Client: The target is the H/ACA RNA-protein complex protein Gar1, from the TACK group: MSPRLVFNWVIVAILRRIGKILSAVPSGHFLASAEHVPKLGTLLFSSSGKELGRVEDVLGPVSSPFLLVRPHSNSVLPGAQLFVKRGRASERRNKIG

The starting nanobody, numbered sequentially, is: QVQLVESGGGLVQAGGSLTLSCVASGRTDSIYTMGWFRQAPGKEREFVAAISLRGGSTNYADSVKGRFTISRDDAKNTVYLQMNSLKPEETAVYYCAASDIVSPSSDRDWYDYWGQGTQVTVSS

Modelled complex:
Amino acid sequence: MSPRLVFNWVIVAILRRIGKILSAVPSGHFLASAEHVPKLGTLLFSSSGKELGRVEDVLGPVSSPFLLVRPHSNSVLPGAQLFVKRGRASERRNKIG
Amino acid sequence: QVQLVESGGGLVQAGGSLTLSCVASGRTDSIYTMGWFRQAPGKEREFVAAISLRGGSTNYADSVKGRFTISRDDAKNTVYLQMNSLKPEETAVYYCAASDIVSPSSDRDWYDYWGQGTQVTVSS
């Protein structure tokens, strides 16, 4: 195993579900419900890892937030589940370093 | 990146009160939520409370609602956990945690940064 592989473990991107697409809105954005609210600009992915868009705004009350999503794909449908990518390898690097 | 340092742990009698503090340093502009988890011997780390640093919304484990209060001091990059009416079963190491997610999640997997922990011992 090379020193880089031992020192810097492979980062595995894990998809974490944060909500789903509800509808298109006239501005060309999509409205989504959110169970977990990411920061503005966060990239959103499908369950297969396809980039669907990014968070442009957060709307609604704290108890029932919605996301305004700027699409990066024309294949986004109502009911499509939304994911963010999270890294896990940082926990695996602390013993080597 | 981000360092979290807990303080305020110690020995307290059942029914007593204790305040924990967590100071964040480093790249704190990337942190949007801070929270507390605890781990009793032989148990998994469990959620206690979290607060969003954007808007101040909070989330509490059901077991501590009404007795614990999480608060923040943005000028000091510090989050506090006021613990009242402490029970012996709340004896644990309490860990501060931080995340770049805005919502104050109860899921430990959303937290990327962790402190070393502070011991809280509640004697009967």
């Amino acid at each position: 195993m090379s020193p880089r592989l031992v020192f810097n473990w492979v980062i595995v991107a894990i998809l974490r579900r944060i909500g789903k697409i509800l509808s298109a809105v006239p501005s060309g954005h999509f409205l989504a419900s959110a169970e977990h609210v990411p920061k503005l600009g966060t990239l959103l992915f499908s369950s297969s890892g396809k980039e669907l868009g990014r968070v442009e705004d957060v709307l609604g009350p704290v108890s029932s937030p919605f996301l305004l999503v700027r699409p990066h794909s024309n294949s986004v449908l109502p009911g499509a589940q939304l994911f963010v990518k999270r890294g896990r390898a940082s926990e695996r690097r602390n013993k080597i370093g | 990146q981000v360092q979290l340092v807990e303080s305020g742990g110690g020995l307290v009698q059942a029914g007593g009160s204790l305040t924990l503090s967590c100071v964040a340093s480093g790249r704190t502009d990337s942190i949007y939520t801070m929270g507390w988890f605890r781990q009793a011997p032989g148990k998994e780390r469990e959620f206690v409370a979290a607060i969003s640093l954007r808007g101040g919304s909070t989330n509490y484990a059901d077991s501590v609602k009404g007795r614990f209060t999480i608060s923040r001091d943005d000028a000091k990059n510090t989050v506090y956990l006021q613990m009242n009416s402490l029970k012996p079963e709340e004896t644990a190491v309490y860990y501060c945690a931080a995340s770049d997610i805005v919502s104050p999640s109860s899921d430990r997997d959303w937290y990327d940064y962790w402190g070393q922990g502070t011991q809280v011992t509640v004697s009967s």

Consultant: Every structure here, and every gain, loss or tie in binding, is computed rather than measured.

Client: Tell me what W110Y, in the binder's CDR3, does to predicted affinity.

Consultant: It lowers it. Neither the starting design nor this mutant has a reliable modelled pose, so contacts cannot explain the drop. Trp110 stays.

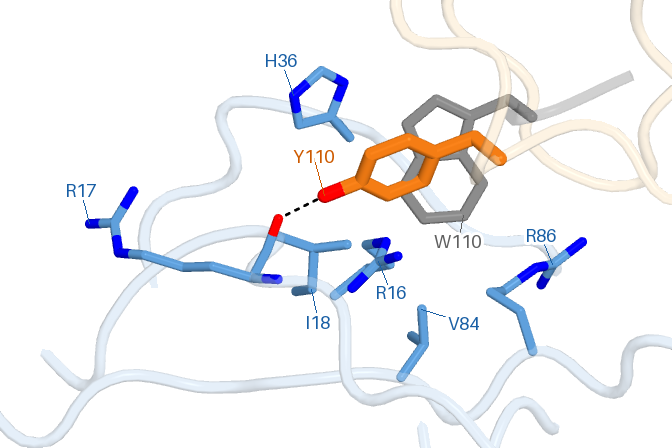
W110Y near the target's Arg16, Ile18, His36 and Arg86, with the old side chain gray, the new one orange and target residues blue. Dashes in these pictures mark polar contacts in a single prediction; some don't hold up in repeat predictions, and the text doesn't count them.

Client: Is predicted binding preserved, improved or reduced following V102Y, also in CDR3?

Consultant: Improved, and a credible pose appears. Tyr102 lies against the target's Val37, Pro38, Lys39 and Val58, forms a backbone-to-backbone hydrogen bond with Val37, and hydrogen-bonds to the backbone of Leu40. Its long ring and polar tip probably reach places valine cannot. This becomes the working design.

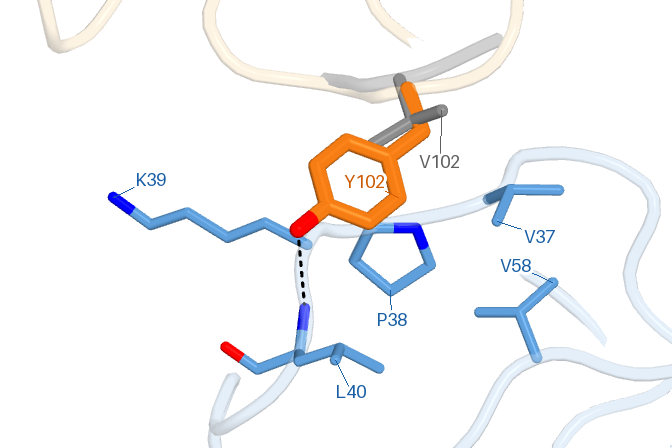
V102Y with the target's Val37, Pro38, Lys39, Leu40 and Val58.

Client: Is W110Q a predicted upgrade over that design?

Consultant: No, it's a large downgrade. Trp110 rests against the target's Arg16, Ile18, His36, Val84 and Arg86, with hydrogen bonds to His36 and, through its backbone, Arg86. With glutamine, the pose becomes uncertain. A polar amide may be a poor substitute for that nonpolar surface.

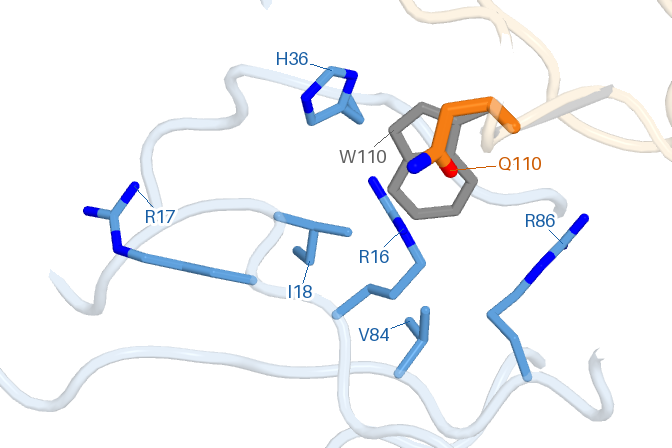
W110Q, overlaid on the earlier design's pose, with the target's Arg16, Ile18, His36, Val84 and Arg86.

Client: Is the I101F mutant, in CDR3, expected to bind worse?

Consultant: No, far better. Ile101 only grazes the target's Val37 and Arg86, whereas Phe101 nestles among Ile18, His36, Val37, Pro38, Val84 and Arg86. The ring seems to fill a largely hydrophobic hollow, outweighing a lost contact between the binder's Ser57 and the target's Val62. The working design now carries Phe101 and Tyr102.

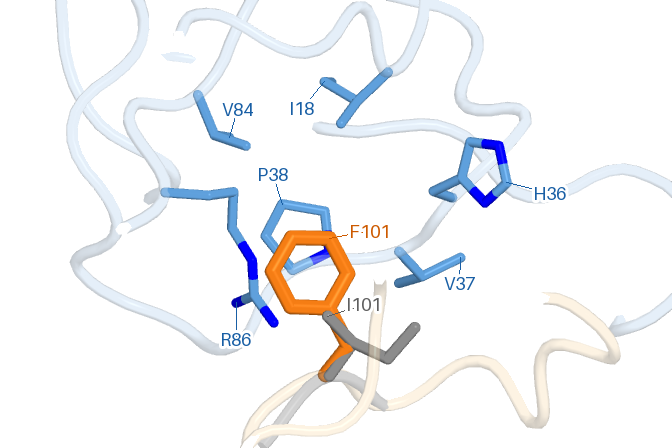
I101F with the target's Ile18, His36, Val37, Pro38, Val84 and Arg86.

Client: Does Y102L undermine the working design's predicted binding?

Consultant: Yes, it does. Leucine keeps the backbone bond and packing with the target's Val37, but gives up tyrosine's contacts with Pro38, Lys39, Leu40 and Val58, including the hydrogen bond to Leu40. Hydrophobic character alone appears insufficient here.

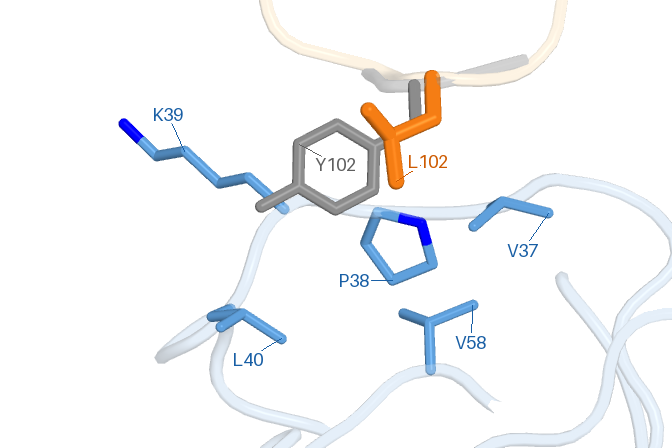
Y102L with the target's Val37, Pro38, Lys39, Leu40 and Val58.

Client: Does the D112M mutant, in CDR3, hold the target more tightly?

Consultant: Seemingly not; its predicted grip loosens. Asp112 forms a salt bridge with the target's Arg86, which methionine only brushes. The likely cost is the missing negative charge, with almost no packing in return.

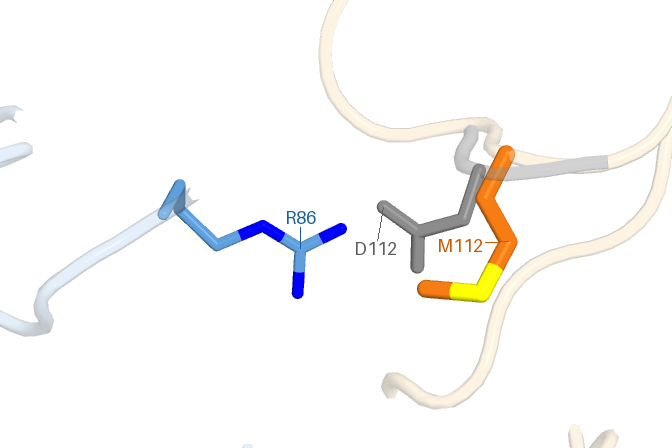
D112M with the target's Arg86.

Client: What does W110T do to predicted affinity?

Consultant: It lowers it sharply. Threonine scarcely reaches the target's Arg16 and Arg86, and tryptophan's packing and backbone bond to Arg86 are gone. The binder's Ser105 gains a hydrogen bond to the target's His36, but Tyr102 loses contact with the target's Pro38. Threonine is probably too short and polar for this patch.

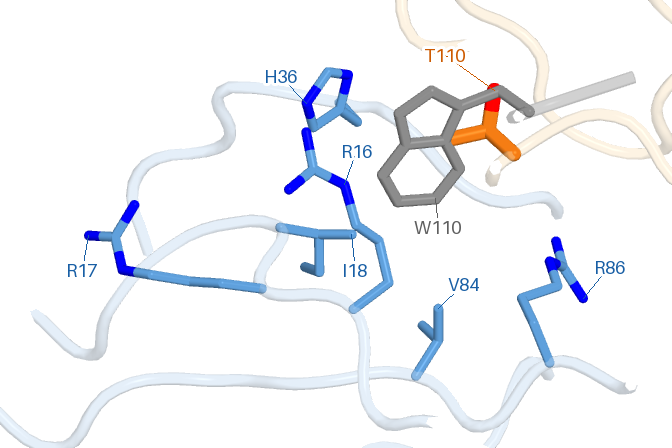
W110T with the target's Arg16, Ile18, His36, Val84 and Arg86.

Client: Following D100T in CDR3, is modelled binding preserved, improved or reduced?

Consultant: Reduced. Asp100 sits against the target's Lys39 and forms salt bridges with both Lys39 and Arg86. Threonine makes only glancing contact with them, and the binder's Phe101 loses its packing on the target's Ile18. The carboxylate may both pair with those positive charges and help seat the neighboring ring.

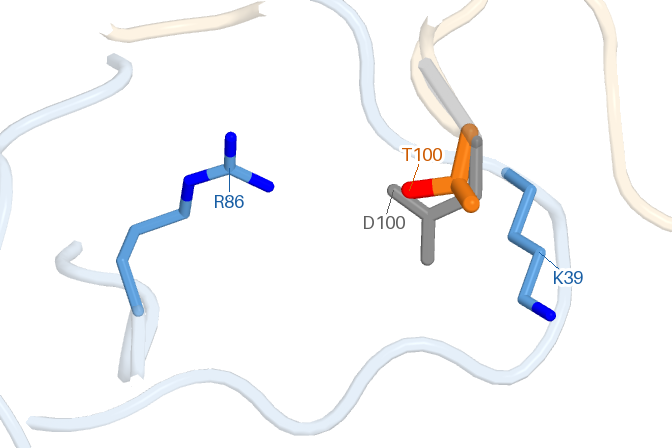
D100T with the target's Lys39 and Arg86.

Client: Is W110S an upgrade for predicted binding?

Consultant: No, it's a steep downgrade, and no dependable pose remains. Serine offers almost nothing to replace tryptophan's packing across the target's Arg16, Ile18, His36, Val84 and Arg86. As with glutamine and threonine, a smaller polar side chain seems ill suited here.

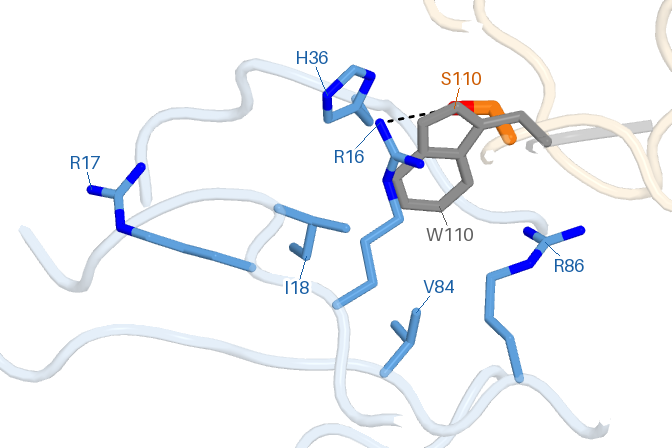
W110S with the target's Arg16, Ile18, His36, Val84 and Arg86.

Client: Is the Y102R mutant predicted to bind worse?

Consultant: Yes, much worse. Tyr102 spans the target's Val37 to Leu40 and reaches Val58, while the arginine mutant cannot be placed with confidence. Losing the ring and putting a positive charge near the target's Lys39 could both contribute.

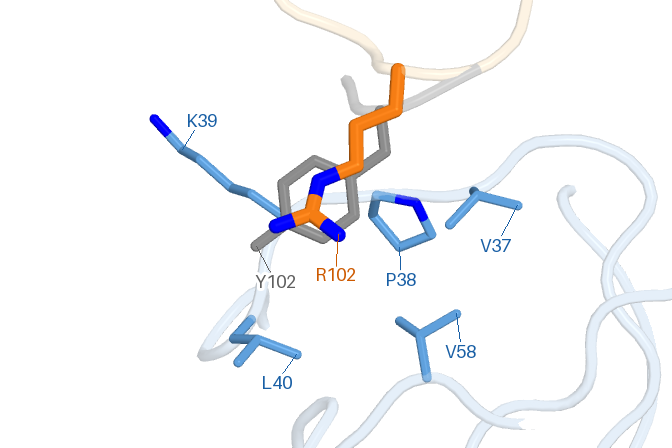
Y102R with the target's Val37, Pro38, Lys39, Leu40 and Val58.

Client: Does Y32R, in CDR1, undermine what the working design is predicted to do well?

Consultant: Yes, severely. Tyr32 leans on the target's Lys39, which arginine hardly meets, perhaps because like charges repel. The binder's Arg54 gains packing on the target's Val58 and hydrogen bonds to the backbones of Leu59 and Gly60. However, Phe101 loses the target's Ile18, and Tyr102 loses Val58 and its bond to Leu40. The new contacts apparently cannot make up for disturbing those two rings.

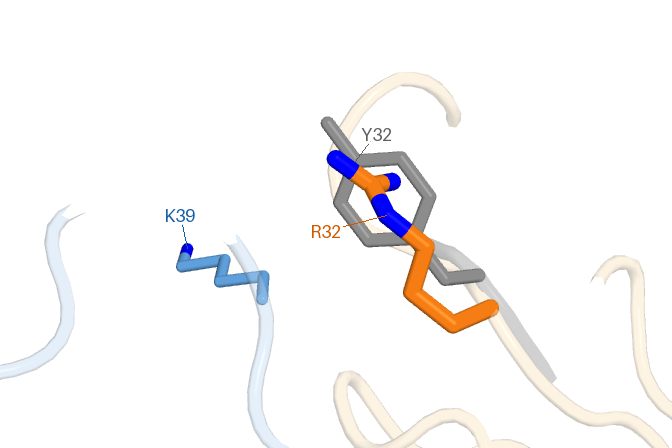
Y32R with the target's Lys39.

Client: Does the F101Y mutant hold on more tightly?

Consultant: Seemingly not; its modelled grip loosens greatly. Tyrosine keeps the target's His36, Val37 and Pro38 but loses Ile18, Val84 and Arg86. The binder's Asp109 gains a backbone hydrogen bond to Arg86, while Asp100 loses its salt bridge there. The hollow probably has neither room nor a partner for the added hydroxyl.

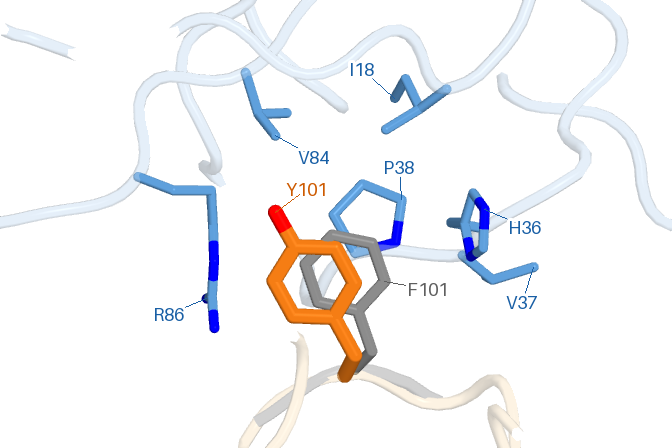
F101Y with the target's Ile18, His36, Val37, Pro38, Val84 and Arg86.

Client: Tell me what Y102K does to computed affinity.

Consultant: It lowers it a great deal, and the pose is no longer trustworthy. Lysine has no ring to lay across the target's Val37, Pro38 and Val58. The result echoes arginine, suggesting that a flexible, positive side chain is unwelcome beside the target's Lys39.

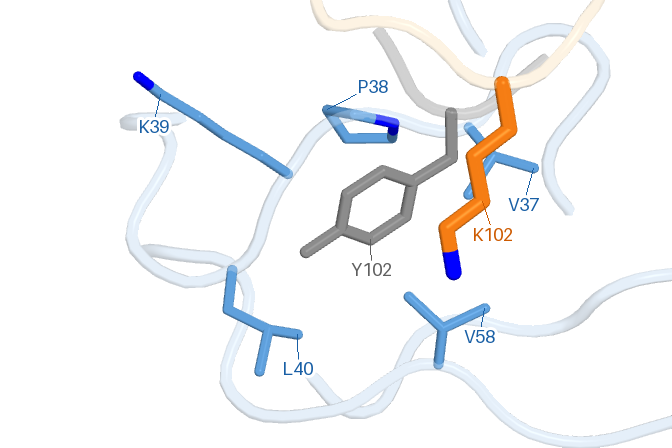
Y102K with the target's Val37, Pro38, Lys39, Leu40 and Val58.

Client: Is predicted binding preserved, improved or reduced with F101S?

Consultant: Greatly reduced. Serine touches and hydrogen-bonds to the target's His36, but abandons the rest of phenylalanine's hollow. The binder's Asp109 also loses its salt bridge with the target's Arg16. A hydrogen bond seems a poor trade for so much nonpolar packing.

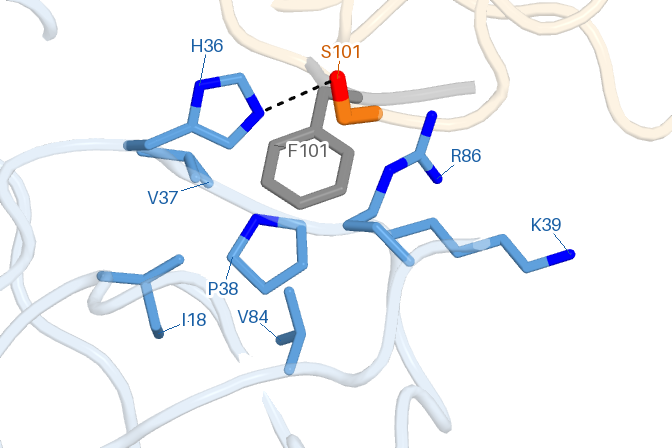
F101S with the target's Ile18, His36, Val37, Pro38, Val84 and Arg86.

Client: Is Y102I a predicted upgrade over the working design?

Consultant: No, it's a major downgrade. Isoleucine retains the backbone bond to the target's Val37 and packs against Val37, Pro38 and Lys39, but misses Leu40 and Val58. The binder's Asp100 also loses its packing and salt bridge with Lys39, and Asp109 its bridge with the target's Arg16. Those wider losses may explain why it fares worse than leucine.

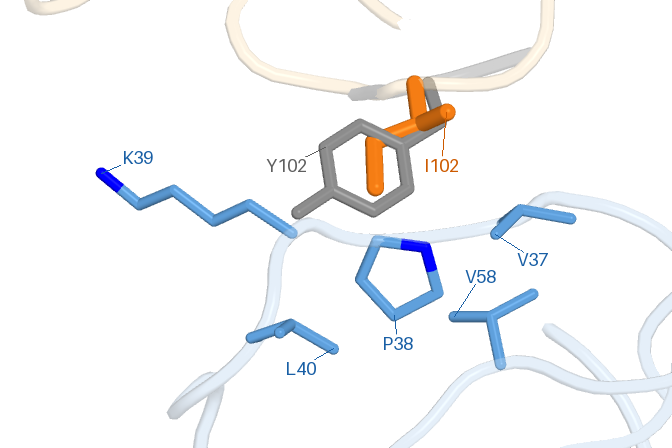
Y102I with the target's Val37, Pro38, Lys39, Leu40 and Val58.

Client: Is the W110L mutant expected to bind worse?

Consultant: No, better. Leucine keeps the packing on the target's Arg16 and His36, though it gives up Ile18, Val84 and Arg86, including the backbone bond. The binder's Ser105 gains a hydrogen bond to His36, and Asp109 a salt bridge with the target's Arg88. Leucine may supply enough nonpolar bulk while letting the loop settle differently. The Ser105 bond alone is unlikely to explain the gain, since the threonine mutant has it too. Leu110 joins the working design.

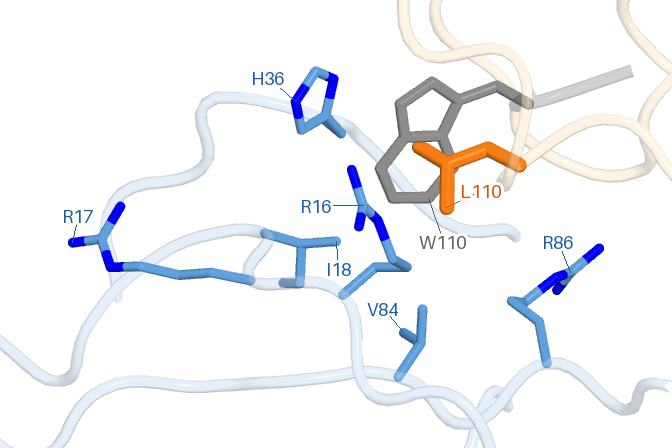
W110L with the target's Arg16, Ile18, His36, Val84 and Arg86.

Client: Which design comes out best overall?

Consultant: The one combining I101F, V102Y and W110L. It has a confidently modelled interface and is predicted to bind far better than the start: QVQLVESGGGLVQAGGSLTLSCVASGRTDSIYTMGWFRQAPGKEREFVAAISLRGGSTNYADSVKGRFTISRDDAKNTVYLQMNSLKPEETAVYYCAASDFYSPSSDRDLYDYWGQGTQVTVSS

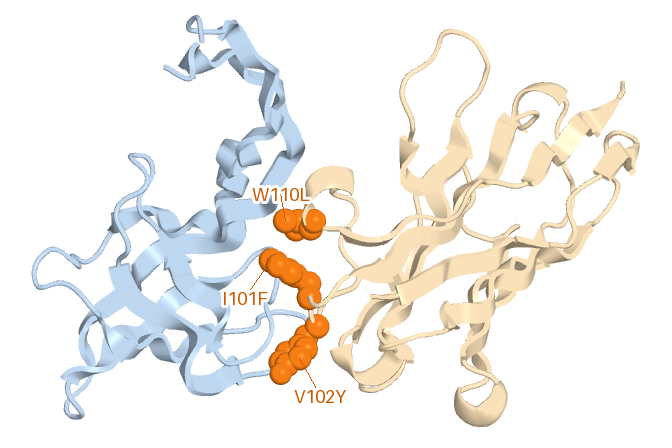
The whole final complex, with the target pale blue, the binder pale orange and side chains that differ from the start as orange spheres.

Client: What does this target want from a binder?

Consultant: The predictions favor a CDR3 with two distinct aromatic anchors. Phe101 fills the hollow around the target's Ile18, Pro38 and Val84, while Tyr102 reaches Val58 and bonds to the backbone of Leu40. The backbones of the binder's Tyr102 and Ser103 pair with the target's Val37. Position 110 does best with a medium-sized hydrophobic side chain, leucine, against the target's Arg16 and His36, and CDR1's Tyr32 is worth keeping against Lys39.

Around that core, they favor acidic residues facing the target's positive charges: Asp100 with Lys39 and Arg86, and Asp112 with Arg86. Asp107 and Asp109 both pair with the target's Arg16, and Asp109 also with Arg88, though neither is tested by mutation.

On the binder, the predictions argue against positive charge at 32 or 102, aliphatic replacements at 102, a hydroxyl-bearing or small side chain at 101, polar side chains at 110, and removing the charge at 100 or 112.